# Editing a minibinder against a Rhizobium C39 peptidase domain protein

The target is a cysteine peptidase family C39 domain-containing protein from Rhizobium.

Target sequence: MRFTHIAQSSPTGCGAACLAMIASRTLDEAASALFGGAKPQDQRTQWSHMRRGLEKLGIECRGRPKRVSSWDSIEGVALVAVSRVGENWHWVLFDAFDGLIYDPMKRSPTLQKRSRRKLVSFLSLRIAR

Starting binder, 80 residues: MEEEIDALESELIEAYDEFQQYLFEISGYSYYLPDPFDVSMSSFPPKQREYIRNDPKLNAMFQELLKMQEKLEKLRKKAA

Modelled complex:
């Protein structure tokens, strides 16, 4: 497996967990990258937080965030926003090379073919096979 | 046509993000909206709707989001 799975430590911590998995950092280091050294109780994030966090952790992206409706249209490794109950999105890390979803709300990665999540948008990462 | 659609989708995602940042700055409330491709005034709690209606900059950003959604829908229909 390309990444070590990291579960979120709070209900709002999915963005930090994704960054921690992507960059091989702790949740605290990932949260610091997202929030400029602050550690707020509410860690919900938008694309601007995630892109800044990726940049600060030295992770190169491929282009800009894009709309997506199918896992099959995503190539390589990507950060993906998916919708949850209540229409707010949630962050997951997707590895299309292995067909694995690293969902911070889960204890381990899951197979993409079993996912029923509604996809919203994604950002491809420059991470080799 | 696909490149134009992709570019507009990215612009909408980014504009939506800026809108939410300004809404948070004005209102003091953290709220992450559903799908940026299907936003309307009814997508927001009543208190946030008041900010969108009454702050000229926030209102202008919201109207631009609606225009971008409409343009995107027209482009997708042409491509279909």
């Amino acid at each position: 497996m390309r990444f070590t799975h990291i579960a979120q430590s709070s209900p709002t911590g999915c963005g930090a967990a994704c960054l921690a998995m992507i960059a091989s950092r702790t949740l605290d280091e990932a949260a610091s990258a997202l929030f400029g050294g602050a550690k707020p109780q509410d860690q919900r994030t938008q694309w601007s937080h995630m892109r800044r966090g990726l940049e600060k952790l030295g992770i190169e992206c491929r282009g800009r965030p894009k709309r997506v409706s199918s896992w099959d249209s995503i190539e390589g490794v990507a950060l993906v926003a998916v919708s949850r109950v209540g229409e707010n999105w949630h962050w997951v890390l997707f590895d299309a090379f292995d067909g694995l979803i690293y969902d911070p709300m889960k204890r381990s990665p899951t197979l993409q073919k079993r996912s029923r999540r509604k996809l919203v948008s994604f950002l491809s990462l420059r991470i080799a096979r | 046509m696909e490149e134009e659609i992709d570019a507009l989708e990215s612009e909408l995602i980014e504009a939506y993000d800026e809108f939410q940042q300004y809404l948070f700055e004005i209102s003091g409330y953290s709220y992450y909206l559903p799908d940026p491709f299907d936003v309307s005034m009814s997508s927001f709690p009543p208190k946030q709707r008041e900010y969108i209606r009454n702050d000229p900059k926030l209102n202008a950003m919201f109207q631009e989001l609606l225009k971008m959604q409409e343009k995107l829908e027209k482009l997708r229909k042409k491509a279909a």

Every structure here is computed, as is every verdict on whether an edit helps or hurts binding; nothing is measured.

## F24Y, V39I and R76Y

This candidate is predicted to outperform the starting design. Arg76, on the binder's third helix, sits near the target's like-charged Arg67, whereas Tyr76 hydrogen bonds to it. Relieving that repulsion is the likeliest benefit, since positions 24 and 39 make no lasting contact before or after. All three edits carry forward into the parent, the best design so far.

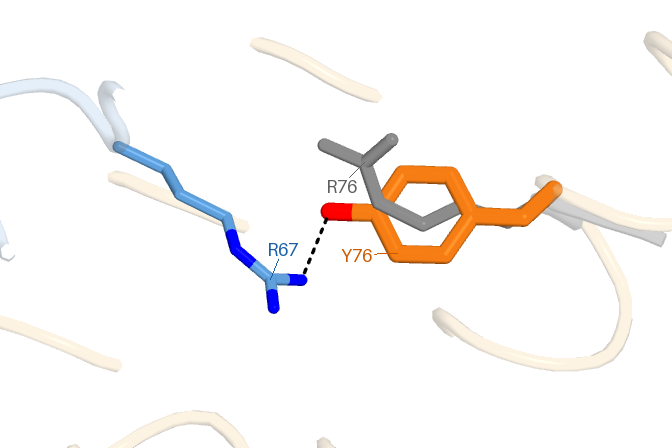
R76Y beside target Arg67, with the old side chain gray, the new one orange and target residues blue. These views use one predicted model apiece and draw its polar contacts as dashes; some don't hold up in repeat predictions, and the text doesn't count them.

## Q21E and Y32H

Modelled binding is essentially unaltered. Glu21, on the binder's first helix, keeps glutamine's hydrogen bond to target Ser48. In the binder's loop, His32 loses contact with target Glu87 but still bonds to Asn88 through its backbone, which needs no particular side chain. The parent stays.

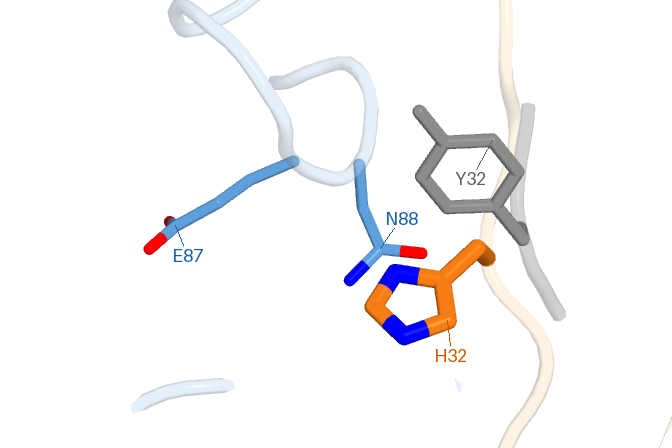
Y32H with target Glu87 and Asn88.

## S10K and I13V

Judged against the parent, the predicted hold is far looser, with no reliable placement on the target. The parent's Ser10 rests against target Arg64 and bonds to the Pro65 backbone, while Ile13 nestles against Trp47, Pro65 and Lys66. Lysine may bring unwelcome positive charge, and valine may underfill the space.

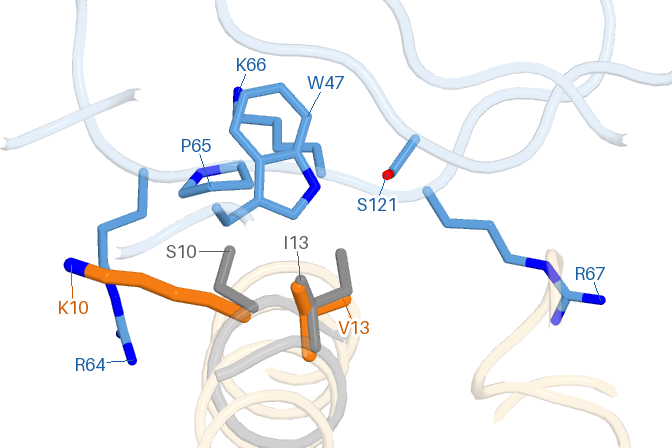
S10K and I13V overlaid on the parent's pose, near target Trp47, Arg64, Pro65 and Lys66.

## D17S and Q21V

This variant is expected to bind better than the parent. Binder Asp17 hydrogen bonds to target Gln46 and Ser48; the smaller Ser17 bonds to Ser48 and the backbones of Trp47 and Ser48. Val21 trades a bond to Ser48 for packing against Gln46, which binder Gln20 now also meets. Shorter side chains may seat the helix more snugly. Both edits are kept.

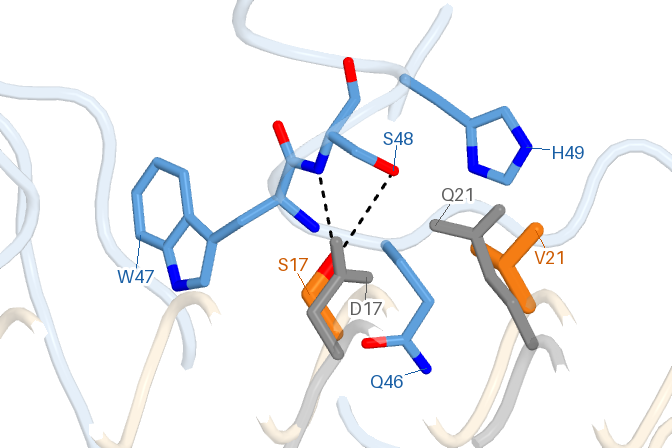
D17S and Q21V with target Gln46, Trp47 and Ser48.

## Q20Y and F37W

The prediction is impaired binding. The larger rings keep their predecessors' target partners, Gln46 for position 20 and Arg67 for position 37. Binder Ser30 loses a hydrogen bond to target Arg44, but other contacts appear, including packing against Trp89, so the decline has no clear explanation.

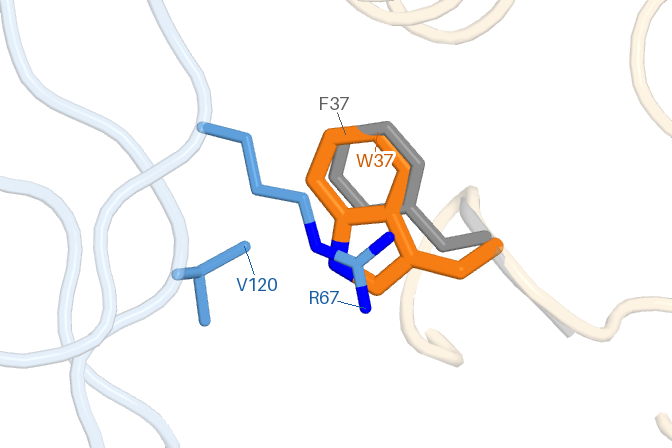
F37W with target Arg67 and Val120.

## E9A, E18Y and F37E

The computed grip is much weaker, and the binding position becomes uncertain. Binder Glu9 and Phe37 both lie against target Arg67 in the parent, while Glu18 only grazes Ser48. Removing a long side chain and an aromatic face together plausibly leaves Arg67 unsupported.

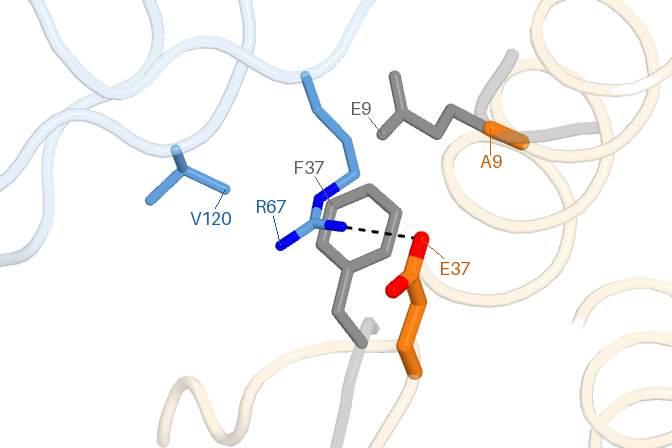
E9A and F37E near target Arg67 and Val120.

## S10G, S30K and Y31M

This candidate underperforms the parent in the prediction. Gly10 lacks serine's bond to the target's Pro65 backbone, and glycine tends to destabilize helices. Lys30 merely leans on target Asp42 and Arg44, where serine forms hydrogen bonds. Met31 gives up packing against Glu87 and just brushes Asn88. New bonds to target Lys66 and Arg67 apparently cannot compensate.

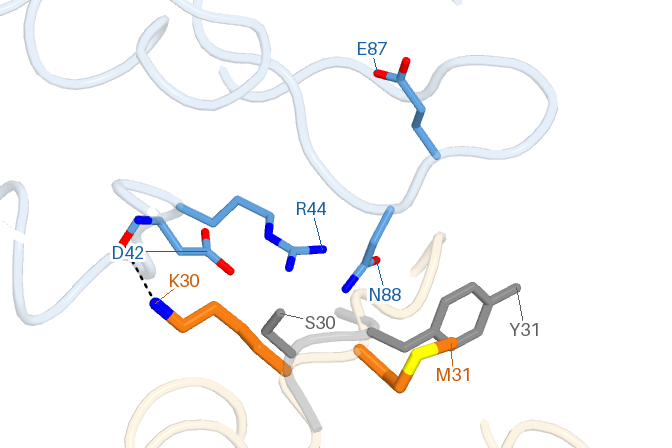
S30K and Y31M with target Asp42, Arg44, Glu87 and Asn88.

## S10D, E14A and E18N

Modelled binding drops sharply, leaving no trustworthy complex. Alanine cannot make binder Glu14's salt bridges to target Arg51 and Arg64, a likely cost. Asp10 may also fit poorly in serine's place by Pro65, while position 18 has little contact to lose.

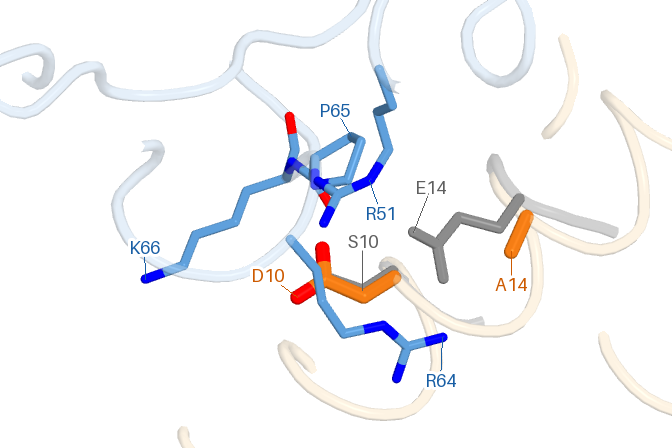
S10D and E14A overlaid on the parent's pose, near target Arg51, Arg64 and Pro65.

## E14Y, P34V and D35M

Against the parent, the predicted hold is far looser, with no dependable orientation. Neutral residues replace two binder acids: Glu14, paired with target Arg51 and Arg64, and Asp35, paired with Lys118. Losing those pairings probably matters, though Pro34, which only skims target Glu87, may also help shape the binder's loop.

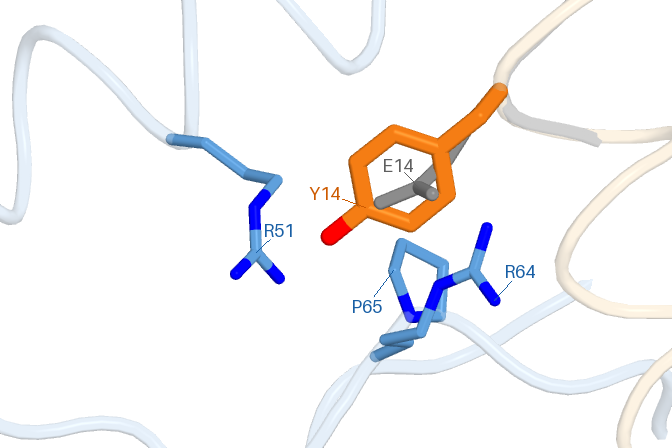
E14Y overlaid on the parent's pose, near target Arg51, Arg64 and Pro65.

## E9Y and Y76F

Predicted binding falls far short of the parent's, and the placement is doubtful. Both positions face target Arg67. Phe76 lacks the hydroxyl for tyrosine's hydrogen bond, and Tyr9 replaces a flexible acid with a bulky ring. Either could be responsible.

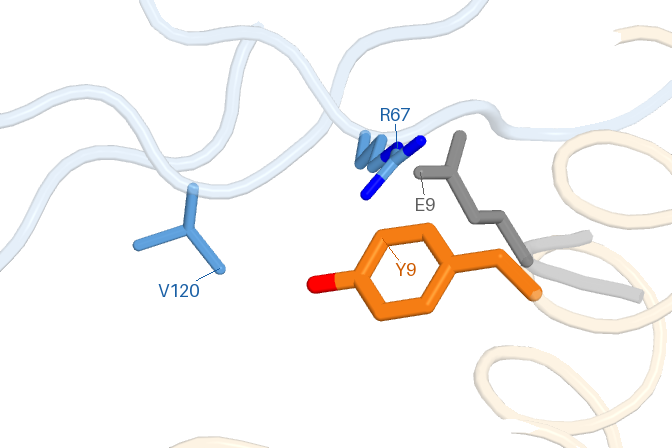
E9Y near target Arg67 and Val120.

## E18Q, Q20R and Y31F

The calculation gives severely impaired binding and no convincing arrangement. In the parent, Gln20 meets target Gln46, Tyr31 meets Glu87, and Glu18 is peripheral. Those contacts do little to explain so large a loss, though added positive charge may suit this arginine-rich surface poorly.

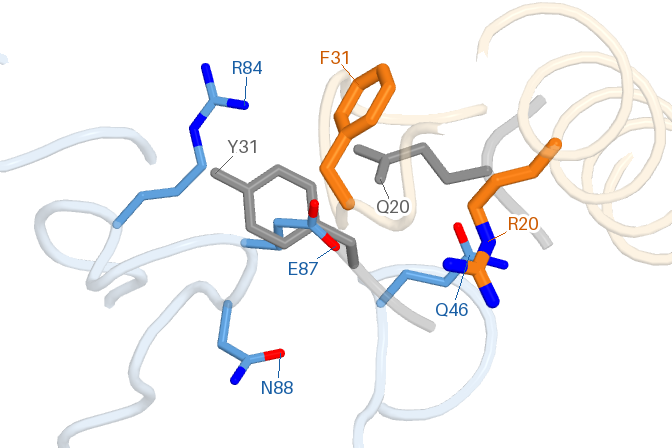
Q20R and Y31F near target Gln46, Arg84, Glu87 and Asn88.

## E9K, E11K and Y76L

The expected hold is far looser, and the binder sits differently. Lys9 leaves target Arg67 and grazes Leu111, Lys11 loses glutamate's faint contact with Arg64, and Leu76 has no bond to Arg67. Turning two acids into bases beside these arginines plausibly repels the binder from its site.

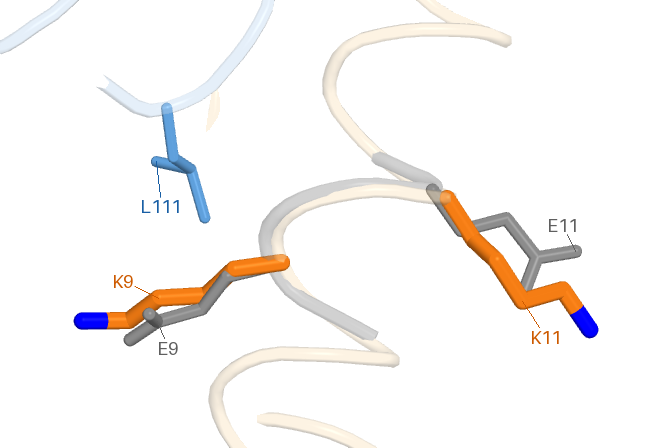
E9K and E11K near target Leu111, with the parent overlaid on the new pose.

## E11D, Q20M and S30N

This variant is predicted to outperform the parent. Asp11 forms a salt bridge with target Arg64, which glutamate hardly reaches, and Met20 keeps the packing against Gln46. Where Ser30 bonds to target Asp42 and Arg44, Asn30 engages their backbones and rests against Gln43. Binder Tyr24 also meets Gln43, and Leu33 gains a backbone bond to target Asn88. The gain may be shared, and all three edits carry forward.

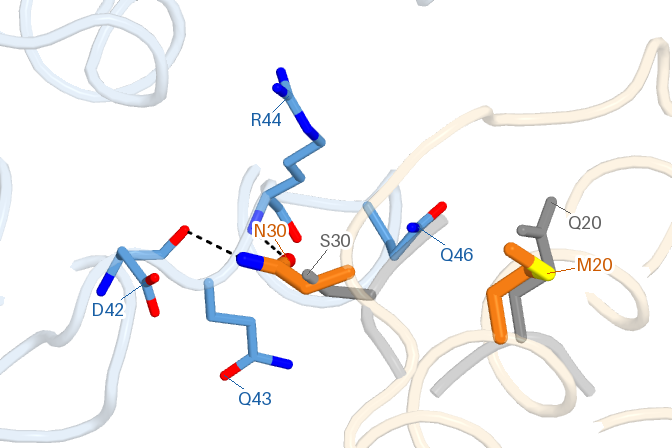
Q20M and S30N with target Asp42, Gln43, Arg44 and Gln46.

## P46K, Q48V and Q69K

Modelled binding is about the same. These positions, on the binder's second and third helices, make no sustained target contact in either form, which probably explains their tolerance. The parent stays.

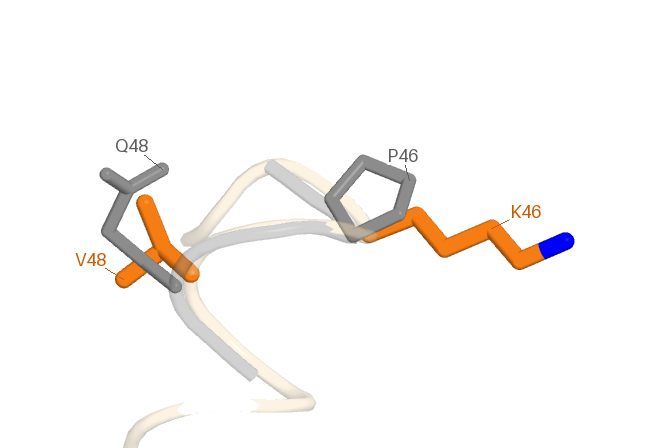
P46K and Q48V, with no target residue close enough to draw.

## D11E, I13Q and E14L

Relative to the parent, the computed grip is far weaker, with no credible docking position. The edits remove Asp11, which pairs with target Arg64, and Glu14, which pairs with Arg51 and Arg64. They also put a polar amide where Ile13 meets target Trp47 and Pro65. Charge pairing and nonpolar packing probably both suffer.

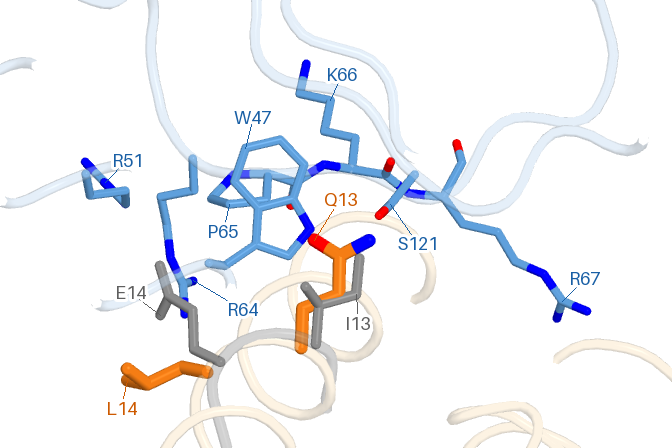
I13Q and E14L overlaid on the parent's pose, near target Trp47, Arg51, Arg64 and Pro65.

## Y31E, Y32Q and L33E

Predicted binding parallels the parent's. Binder residues 31 to 33 originally bond to target Asn88 through their backbone. Glu31 and Gln32 still bond to it, while Glu33 loses that bond and leucine's packing against Trp89. Gln32 picks up Trp89 and a hydrogen bond to target Gln46, perhaps balancing the loss. The edits are not kept.

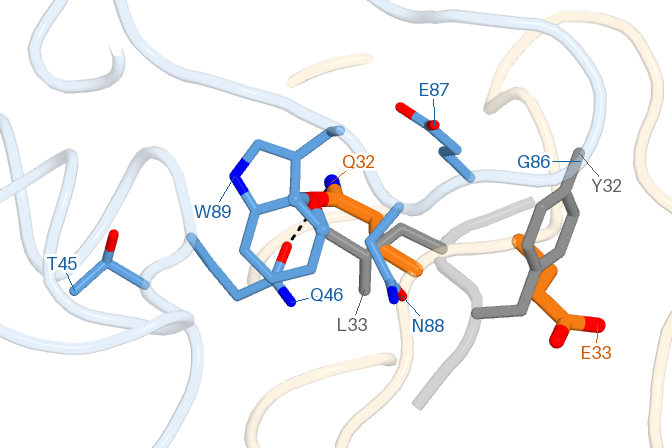
Y32Q and L33E with target Gln46, Gly86, Asn88 and Trp89.

## I13L, V21Y and L33I

The prediction is greatly impaired binding. Leu13 keeps target Pro65 and Lys66 but exchanges Trp47 for Ser121. Tyr21 meets His49 instead of Gln46, and Ile33 loses Trp89 and its backbone bond to Asn88. Binder Tyr24 and Asn30 also let go of target Gln43. Shape seems to matter here even among similarly nonpolar residues.

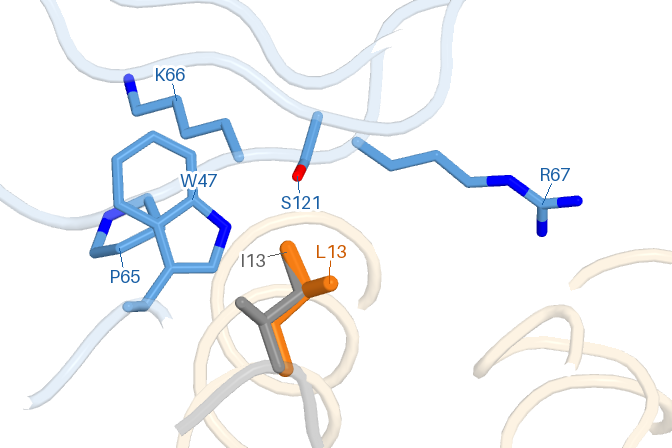
I13L with target Trp47, Pro65, Lys66 and Ser121.

## What this target wants

The best design combines E11D, D17S, Q20M, Q21V, F24Y, S30N, V39I and R76Y. It has a confidently modelled interface and is predicted to bind far better than the start.

Final sequence: MEEEIDALESDLIEAYSEFMVYLYEISGYNYYLPDPFDISMSSFPPKQREYIRNDPKLNAMFQELLKMQEKLEKLYKKAA

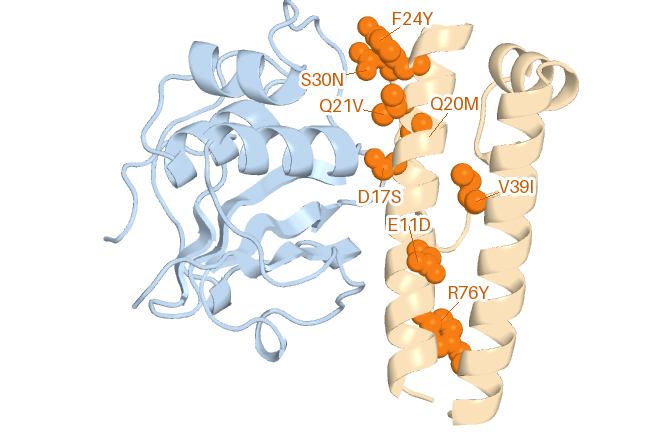
The final complex, with the target pale blue, the binder pale orange and side chains changed from the start as orange spheres.

Because edits come in groups, single-position lessons are inferences. The predictions favor binder acids facing the target's basic residues: Asp11 at Arg64, Glu14 at Arg51 and Arg64, and Asp35 at Lys118. Around target Arg67, they favor Glu9, the aromatic Phe37 and a hydrogen-bonding Tyr76.

Along the binder's first helix, they favor small hydroxyl side chains at 10 and 17 to reach the target backbone, isoleucine at 13 against Trp47 and Pro65, and nonpolar Met20 and Val21 against Gln46. In the binder's loop, Asn30 suits the target backbone at Asp42 and Arg44. Positions 31 to 33 can tolerate some polar replacements, with hydrogen bonding to target Asn88 partly preserved.

The predictions argue against positive charge near the target's arginines, large rings at binder positions 20 and 21, and replacing Glu9, Ser10, Ile13 or Glu14: every candidate that alters one of those four is predicted to bind worse than its parent.